# Substitutions in a minibinder against a Thermoproteota DUF2786 protein

A tryptophan lying against both helices of the binder marked the modelled site on the target, a DUF2786 domain-containing protein from Thermoproteota. The surrounding surface was largely helical and hydrophobic.

Target sequence: MQLIDAIRTSLKAAKVPGQVSAKAIALVEEVLETYNIRSTRELYELPDWNLWLVIIKSLLSPLSRLLRREGYCHANSFVVGALMTLDERIAALIREWVRTRCSAGNDPCCKNPPCCNLA

Starting 68-residue minibinder: SKKLKELKEFLEDLIDFLKNLIKELKKHYKHISKEIIDLIKAIIIILKVFKYIVSERIKEEEEEEENQ

Predicted complex (target, then binder):
């Protein structure tokens, strides 16, 4: 995939050790596989950026766990703040998506919680 | 789109935050593991790639609108 190749090339140019680079690439690959994103074109054509936020969240969570494990709680609090901001943006996108589908009245979800409760 | 421009701005802020995090960690924790620093650097680079992709998508949308 062109995205993974671009990331790998950039990490090598920045002289990030191969073990860390492989772990970082694996995190990106796991998210892309989960959402069945197989090409850069599929990523370009995503209609909403909540998938971008999910990918970003997946990168920050391991950092937060590592900082907490090593006792850098003050530094970790800033990473947790960024994660909470991502969670709020993801929730807003879900609310807007539900609102749009419920007003159209075409989705069975509109008659059942939690879709309509998020509106 | 407006959502893509908001994503780009968020990515820029996050990259700046992570760069400052490296500086603060090195400044205050003489013995901080290289693994932590390298992981933050890797995340910054991945975010820069994402920012490039989002920026190119924004340019394509603006060009399409101008050609309409």
């Amino acid at each position: 995939m062109q995205l993974i190749d671009a990331i790998r090339t950039s990490l090598k140019a920045a002289k990030v050790p191969g073990q860390v680079s492989a772990k970082a690439i694996a995190l990106v690959e796991e998210v892309l596989e989960t959402y069945n994103i197989r090409s850069t074109r599929e990523l370009y054509e995503l209609p909403d950026w909540n998938l971008w936020l999910v990918i970003i969240k997946s990168l920050l969570s391991p950092l937060s766990r590592l900082l907490r494990r090593e006792g850098y709680c003050h530094a970790n609090s800033f990473v947790v703040g960024a994660l909470m901001t991502l969670d709020e943006r993801i929730a807003a996108l879900i609310r807007e998506w539900v609102r749009t589908r419920c007003s159209a009245g075409n989705d069975p979800c509109c008659k059942n919680p939690p879709c309509c409760n998020l509106a | 789109s407006k959502k893509l421009k908001e994503l780009k701005e968020f990515l820029e802020d996050l990259i700046d935050f992570l760069k400052n995090l490296i500086k603060e960690l090195k400044k205050h924790y003489k013995h901080i593991s290289k693994e932590i620093i390298d992981l933050i650097k890797a995340i910054i680079i991945i975010l820069k790639v994402f920012k490039y992709i989002v920026s190119e998508r924004i340019k394509e949308e603006e060009e399409e609108e101008e050609n309409q």

All structures and binding outcomes described here were computed, and none was measured. Each variant was made from the best design at that point, called the reference. Substitutions always refer to the binder.

## L21D and I45K

Binder Leu21, in helix 1, touched target Ala75, while Ile45, in helix 2, lay against target Ser10, Leu11 and Ala14. The predicted effect of L21D with I45K on affinity was strongly detrimental. No reliable binding pose emerged. Burying charges at mostly nonpolar contacts was probably costly, although neither substitution was tested alone.

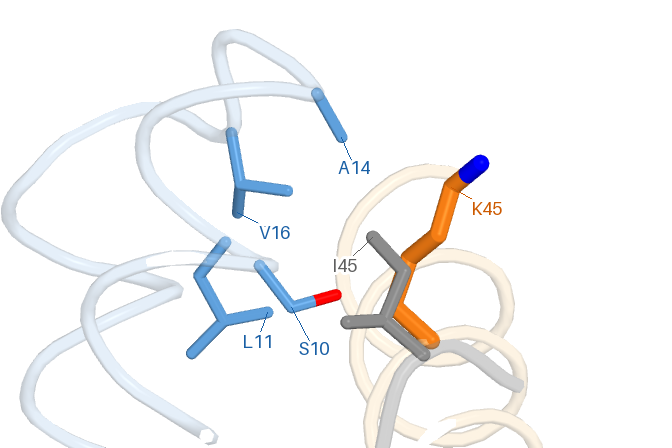
I45K, with the old side chain in gray, the new one in orange, and target Ser10, Leu11, Ala14 and Val16 in blue. Each close-up shows one of several predicted models, with close polar atoms joined by dashes; the text counts only contacts that most of the models share.

## D38T

Binder Asp38, in helix 2, rested on target Pro17 and Val20. Computed scoring placed D38T below the reference. The complex could not be modelled with confidence, but losing the charge or adding a β-branched residue, which helices tend to disfavor, may have mattered.

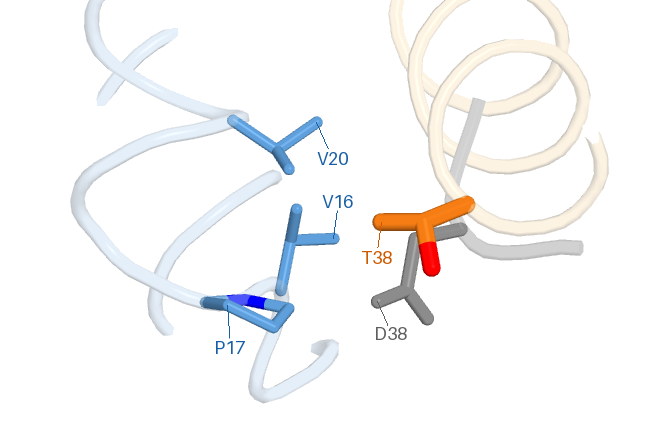
D38T beside target Val16, Pro17 and Val20.

## D38I and K41M

This variant replaced the same aspartate along with binder Lys41, a helix 2 residue without a consistent target contact. With D38I and K41M applied, binding was predicted to fall. The pose was again uncertain. Isoleucine, like threonine, is uncharged and β-branched, suggesting a shared cause, though K41M may have contributed.

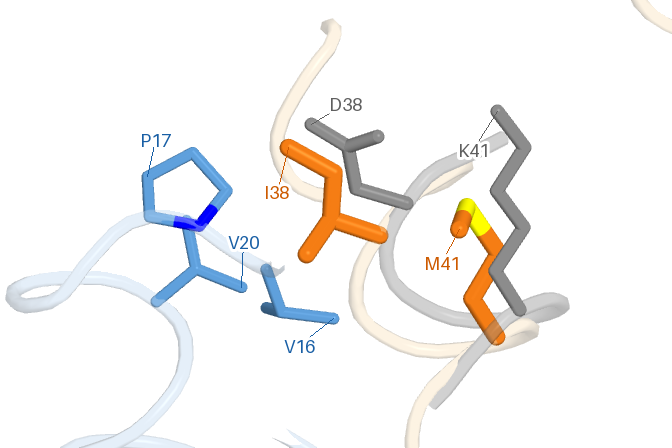
D38I and K41M with target Val16, Pro17 and Val20.

## I32V and F50T

Ile32, in the binder's loop, contacted target Tyr72, and Phe50, in helix 2, met target Leu3, Trp52 and Ile55. The expected effect of I32V with F50T on affinity was detrimental, so the starting design remained the reference. No dependable pose was obtained. A small, polar threonine may have filled the hydrophobic pocket poorly, but its effect was not isolated.

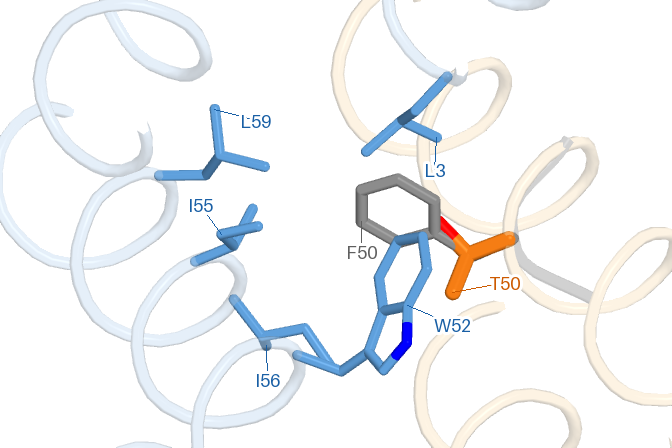
F50T among target Leu3, Trp52, Ile55, Ile56 and Leu59.

## N20F and F50M

Binder Asn20, in helix 1, had no persistent contact, whereas Phe50 occupied the pocket at target Leu3, Trp52 and Ile55. Modelling placed N20F with F50M far above the reference, and both were carried forward. Phe20 reached target Trp97, Met50 lay against target Trp52, Ile55 and Ile56, and binder Ile53 gained target Leu3. The added aromatic contact, a better fit by flexible methionine, or both could have been responsible.

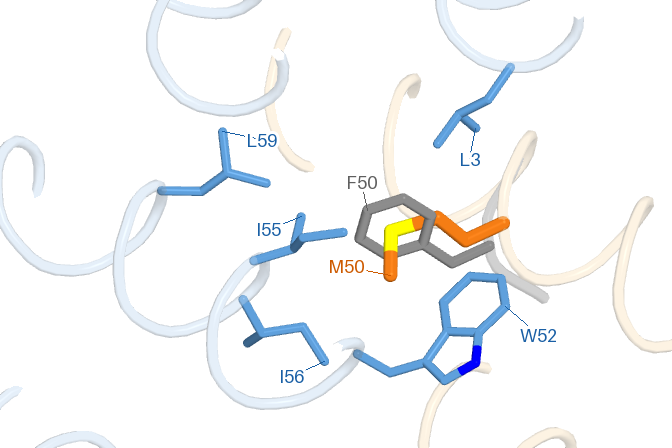
F50M among target Leu3, Trp52, Ile55, Ile56 and Leu59.

## I53F

Binder Ile53, in helix 2, touched target Leu3, Thr40, Tyr44 and Trp52. With I53F applied, binding was predicted to rise, and this variant became the reference. Phe53 exchanged target Trp52 for Gln2 and Ala6, kept its other partners, and formed a backbone hydrogen bond to target Tyr44. The larger ring probably covered the start of the target's first helix more fully.

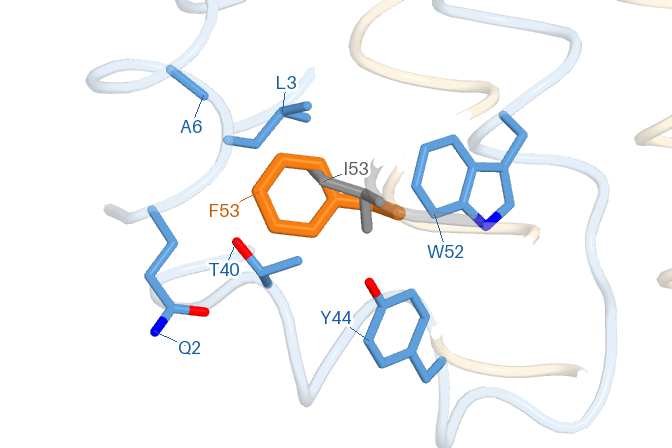
I53F with target Gln2, Leu3, Ala6, Thr40, Tyr44 and Trp52.

## V54T

Binder Val54, in helix 2, leaned on target Trp52. The predicted effect of V54T on affinity was beneficial, and the substitution was retained. Thr54 only grazed target Tyr44, but binder Met50 gained target Leu3 and Val28, and binder Leu4 gained target Pro47. Other contacts were lost, including that of binder Ile46 with target Val28. The benefit may have come from a shift in the surrounding packing.

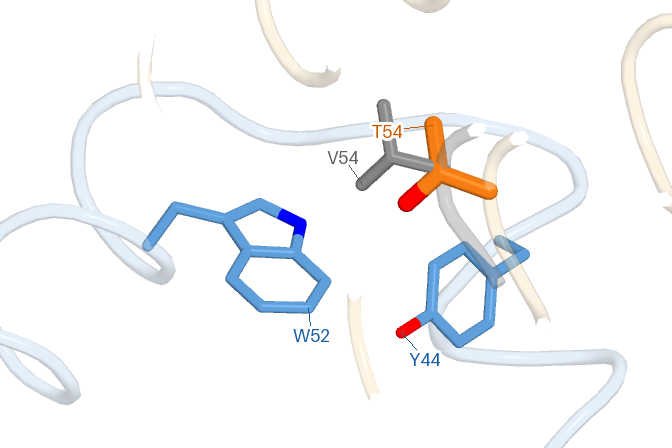
V54T beside target Tyr44 and Trp52.

## I22K and M50L

Binder Ile22, in helix 1, had no regular partner, while Met50 contacted target Leu3, Val28, Trp52 and Ile55 and made a backbone hydrogen bond to target Tyr44. Computed scoring put I22K with M50L about level with the reference, which was kept. Lys22 also lacked a partner. Leu50 lost target Val28 and Ile55, but new contacts, including binder Leu18 with target Leu60, may have compensated.

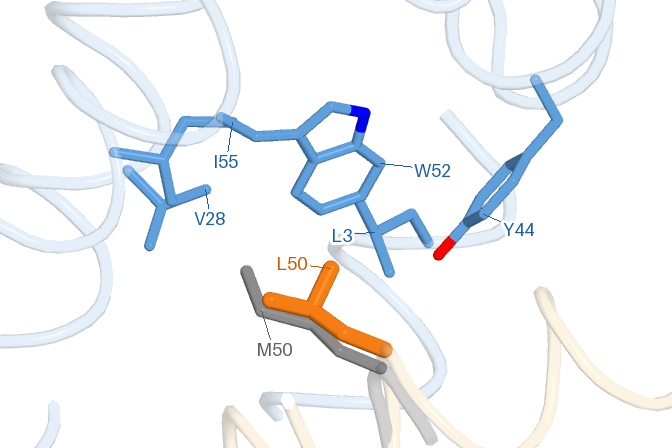
M50L with target Leu3, Val28, Tyr44, Trp52 and Ile55.

## H31W

His31, in the binder's loop, brushed target Tyr72. With H31W applied, binding was expected to weaken. Trp31 made the same marginal contact, so its bulk apparently added little. Binder Met50 lost target Leu3 and Val28, but gains elsewhere left the cause unclear.

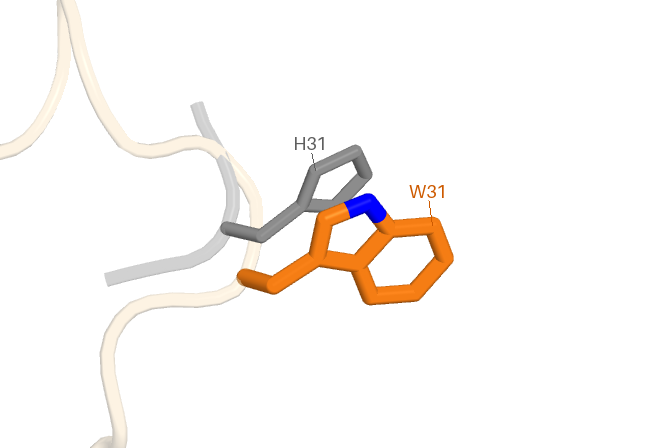
H31W, with no target residue near enough to be drawn.

## I45W and V49W

On binder helix 2, Ile45 touched target Ser10 and Leu11, and Val49 touched target Ala6 and Ile7. The modelled effect of I45W with V49W on affinity was severely detrimental. The binder could not be placed reliably. A pair of indole rings was probably too bulky for the close approach to the target's first helix.

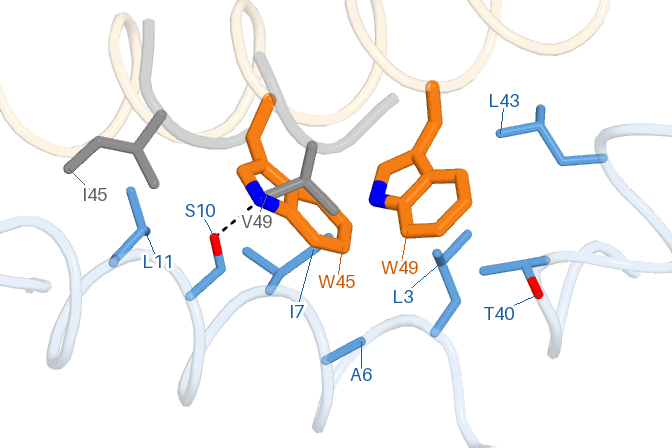
I45W and V49W facing target Ala6, Ile7, Ser10 and Leu11.

## K3R

Binder Lys3, early in helix 1, scarcely reached target Pro47. Modelling placed K3R below the reference. Arg3 packed against that proline and hydrogen-bonded to its backbone, but binder Leu4 lost it, and binder Met50 lost target Leu3 and Val28. The new bond may have come at the expense of better packing.

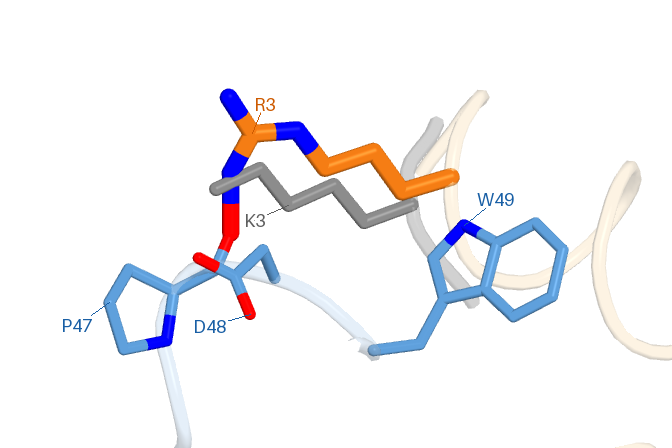
K3R near target Pro47, Asp48 and Trp49.

## H28N

Binder His28, at the end of helix 1, contacted target Cys110. With H28N applied, predicted binding stayed about flat, and the substitution was not adopted. Asn28 only skimmed target Arg101, suggesting that the histidine's contact had contributed little.

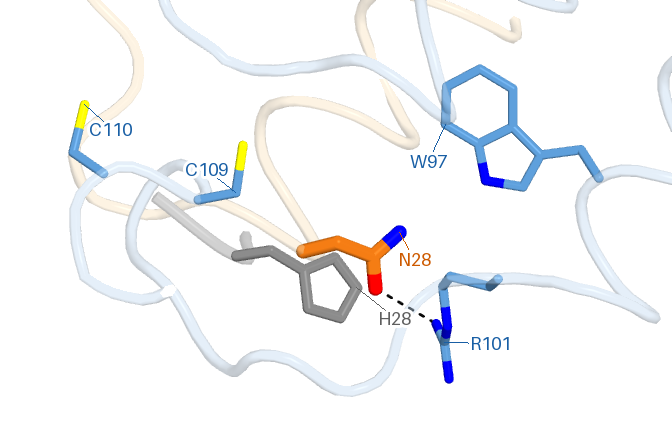
H28N with target Trp97, Arg101, Cys109 and Cys110.

## I45T

Binder Ile45 lay against target Ser10 and Leu11. The predicted effect of I45T on affinity was detrimental. Thr45 kept both partners, although binder Met50 lost target Leu3 and Val28. Together with the lysine and tryptophan variants, this suggested a preference for a medium-sized nonpolar side chain at position 45.

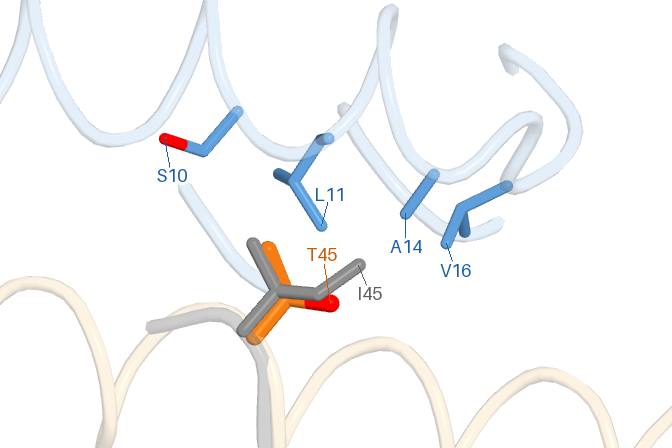
I45T beside target Ser10, Leu11, Ala14 and Val16.

## L14F and F20W

On binder helix 1, Leu14 touched target Ile56, and Phe20 now made only slight contact with target Trp97. Computed scoring left L14F with F20W roughly level with the reference, and neither was kept. Phe14 added target Leu60, Ala82, Leu86 and Ile94, while Trp20 met target Phe78 and Cys102. The contacts did not explain why this wider coverage brought no gain.

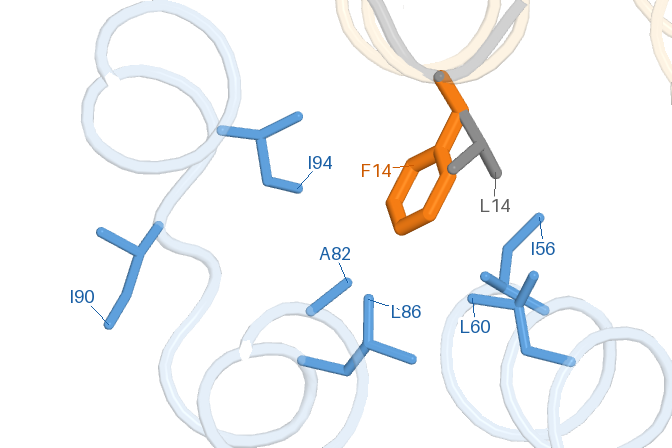
L14F among target Ile56, Leu60, Ala82, Leu86, Ile90 and Ile94.

## I32V and M50Y

Binder Ile32 rested on target Tyr72, and Met50 sat among target Leu3, Val28, Trp52 and Ile55. With I32V and M50Y applied, binding was predicted to decline. Val32 hardly reached target Tyr72. Tyr50 met target Tyr44, Trp52 and Ile56 and hydrogen-bonded to the Trp52 backbone, but gave up the methionine's other partners. Either the looser loop contact or the altered pocket fit could have been responsible.

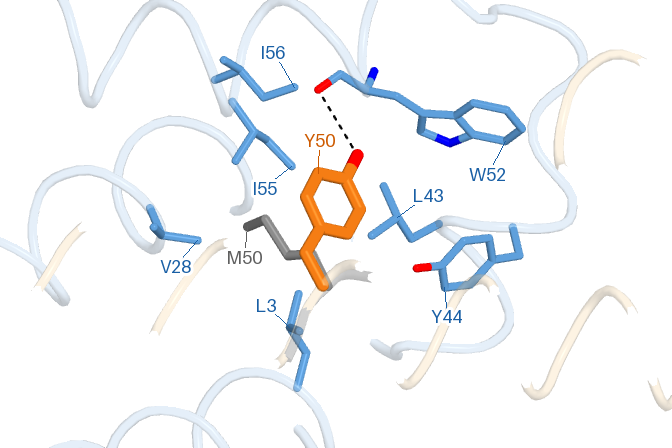
M50Y with target Leu3, Val28, Tyr44, Trp52, Ile55 and Ile56.

## A42T

Binder Ala42, in helix 2, lightly touched target Leu11, Val16, Val20 and Ala24. The expected effect of A42T on affinity was detrimental. Thr42 pressed on target Leu11, while binder Ile46 lost target Ala24 and binder Met50 lost target Leu3. A larger, partly polar side chain in this nonpolar space may have disturbed the seating of the helix.

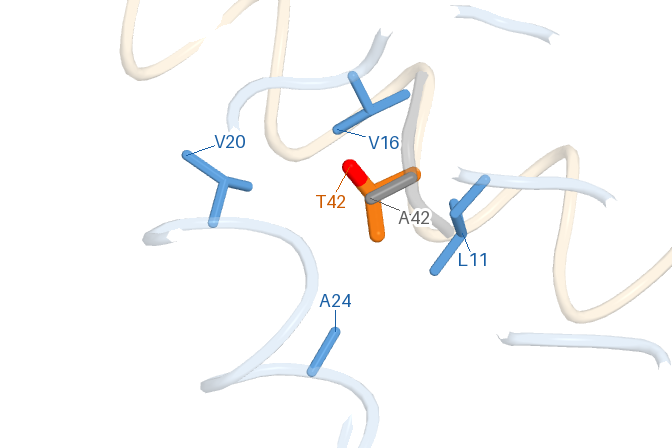
A42T among target Leu11, Val16, Val20 and Ala24.

## T54A

Binder Thr54 made glancing contact with target Tyr44. Modelling placed T54A about level with the reference, so threonine stayed. Ala54 packed against that tyrosine, as did binder Leu4 and Leu7. The hydroxyl thus appeared dispensable, and threonine's advantage over valine may have reflected less hydrophobic bulk.

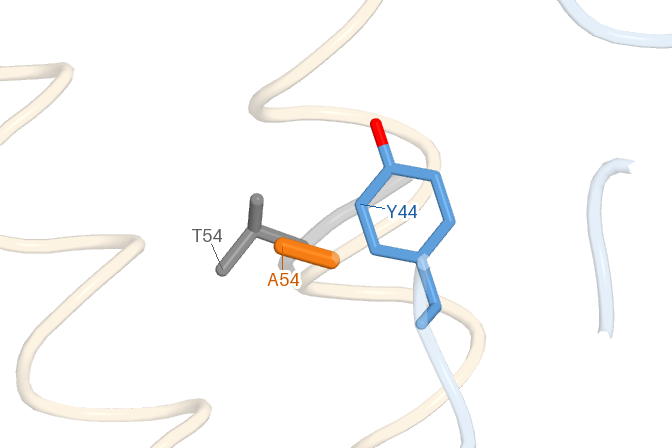
T54A beside target Tyr44.

## F17Y and L47Y

Binder Phe17, in helix 1, nestled among target Phe78, Val79, Ile94 and Trp97, while Leu47, in helix 2, grazed target Ile56 and Leu59. With F17Y and L47Y applied, binding was predicted to drop. Tyr17 retained only target Phe78 and hydrogen-bonded to its backbone. Tyr47 packed against both of the leucine's partners and bonded to the backbone of target Ile56. These bonds probably did not repay the lost packing and the cost of placing hydroxyls in nonpolar surroundings.

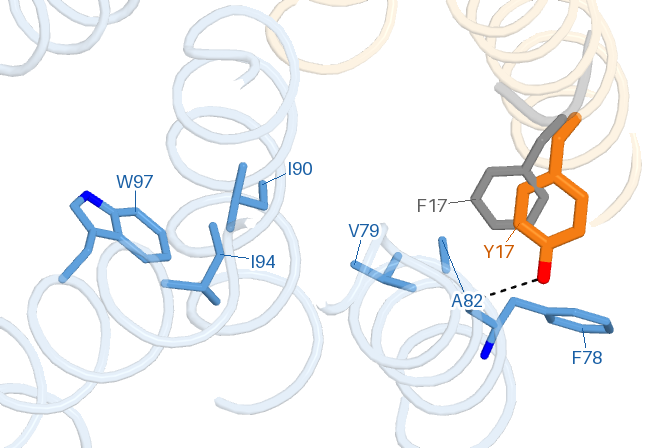
F17Y among target Phe78, Val79, Ile94 and Trp97.

## F10I and M50V

Binder Phe10, in helix 1, contacted target Trp49 and Ile56, and Met50 spanned target Leu3, Val28, Trp52 and Ile55. Computed scoring put F10I with M50V below the reference. Ile10 touched target Trp49 and Ile90, while Val50 kept the backbone bond to target Tyr44 but packed only against target Trp52. The smaller side chains probably underfilled the interface, though their effects were not separated.

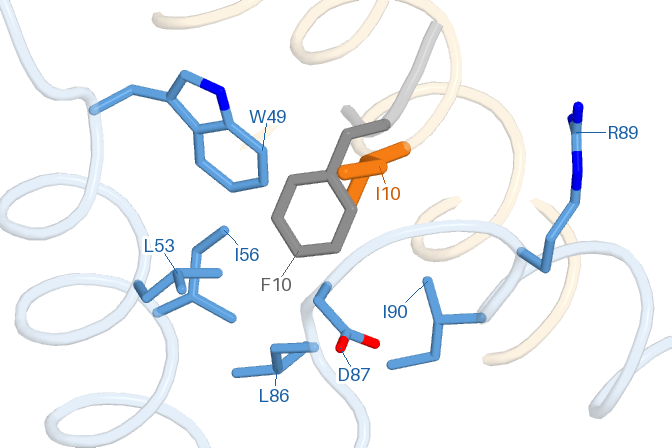
F10I with target Trp49, Ile56, Leu86 and Ile90.

## The design with N20F, F50M, I53F and V54T

The best design carried these four substitutions and was predicted to bind far better than the starting one, with a confidently modelled interface.

Final sequence: SKKLKELKEFLEDLIDFLKFLIKELKKHYKHISKEIIDLIKAIIIILKVMKYFTSERIKEEEEEEENQ

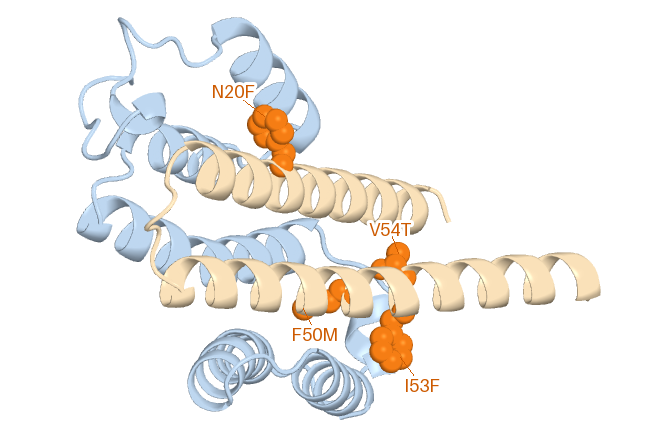
The final complex, with the target in pale blue, the binder in pale orange, and the N20F, F50M, I53F and V54T side chains as orange spheres.

The predictions favored a close-fitting hydrophobic face on binder helix 2. Its Ile36, Leu39, Ile40, Ile43 and Ile46 provided aliphatic packing but were never varied. Nearby, the preferred binder residues were aspartate at 38, a small alanine at 42 and a medium-sized hydrophobe at 45. Around target Leu3, Tyr44 and Trp52, the models favored phenylalanine at binder position 53, threonine or alanine at 54, and methionine or perhaps leucine at 50, although that position was never changed alone.

On binder helix 1, Phe10 and Phe17 covered the target's aromatic patches, and either phenylalanine or tryptophan appeared acceptable at 20. Ile32 in the binder's loop covered target Tyr72. Evidence for all these positions came from paired substitutions.

The predictions argued against charges at hydrophobic contacts, bulky rings at binder positions 45 and 49 together, and polar groups that gained a hydrogen bond while displacing nonpolar packing.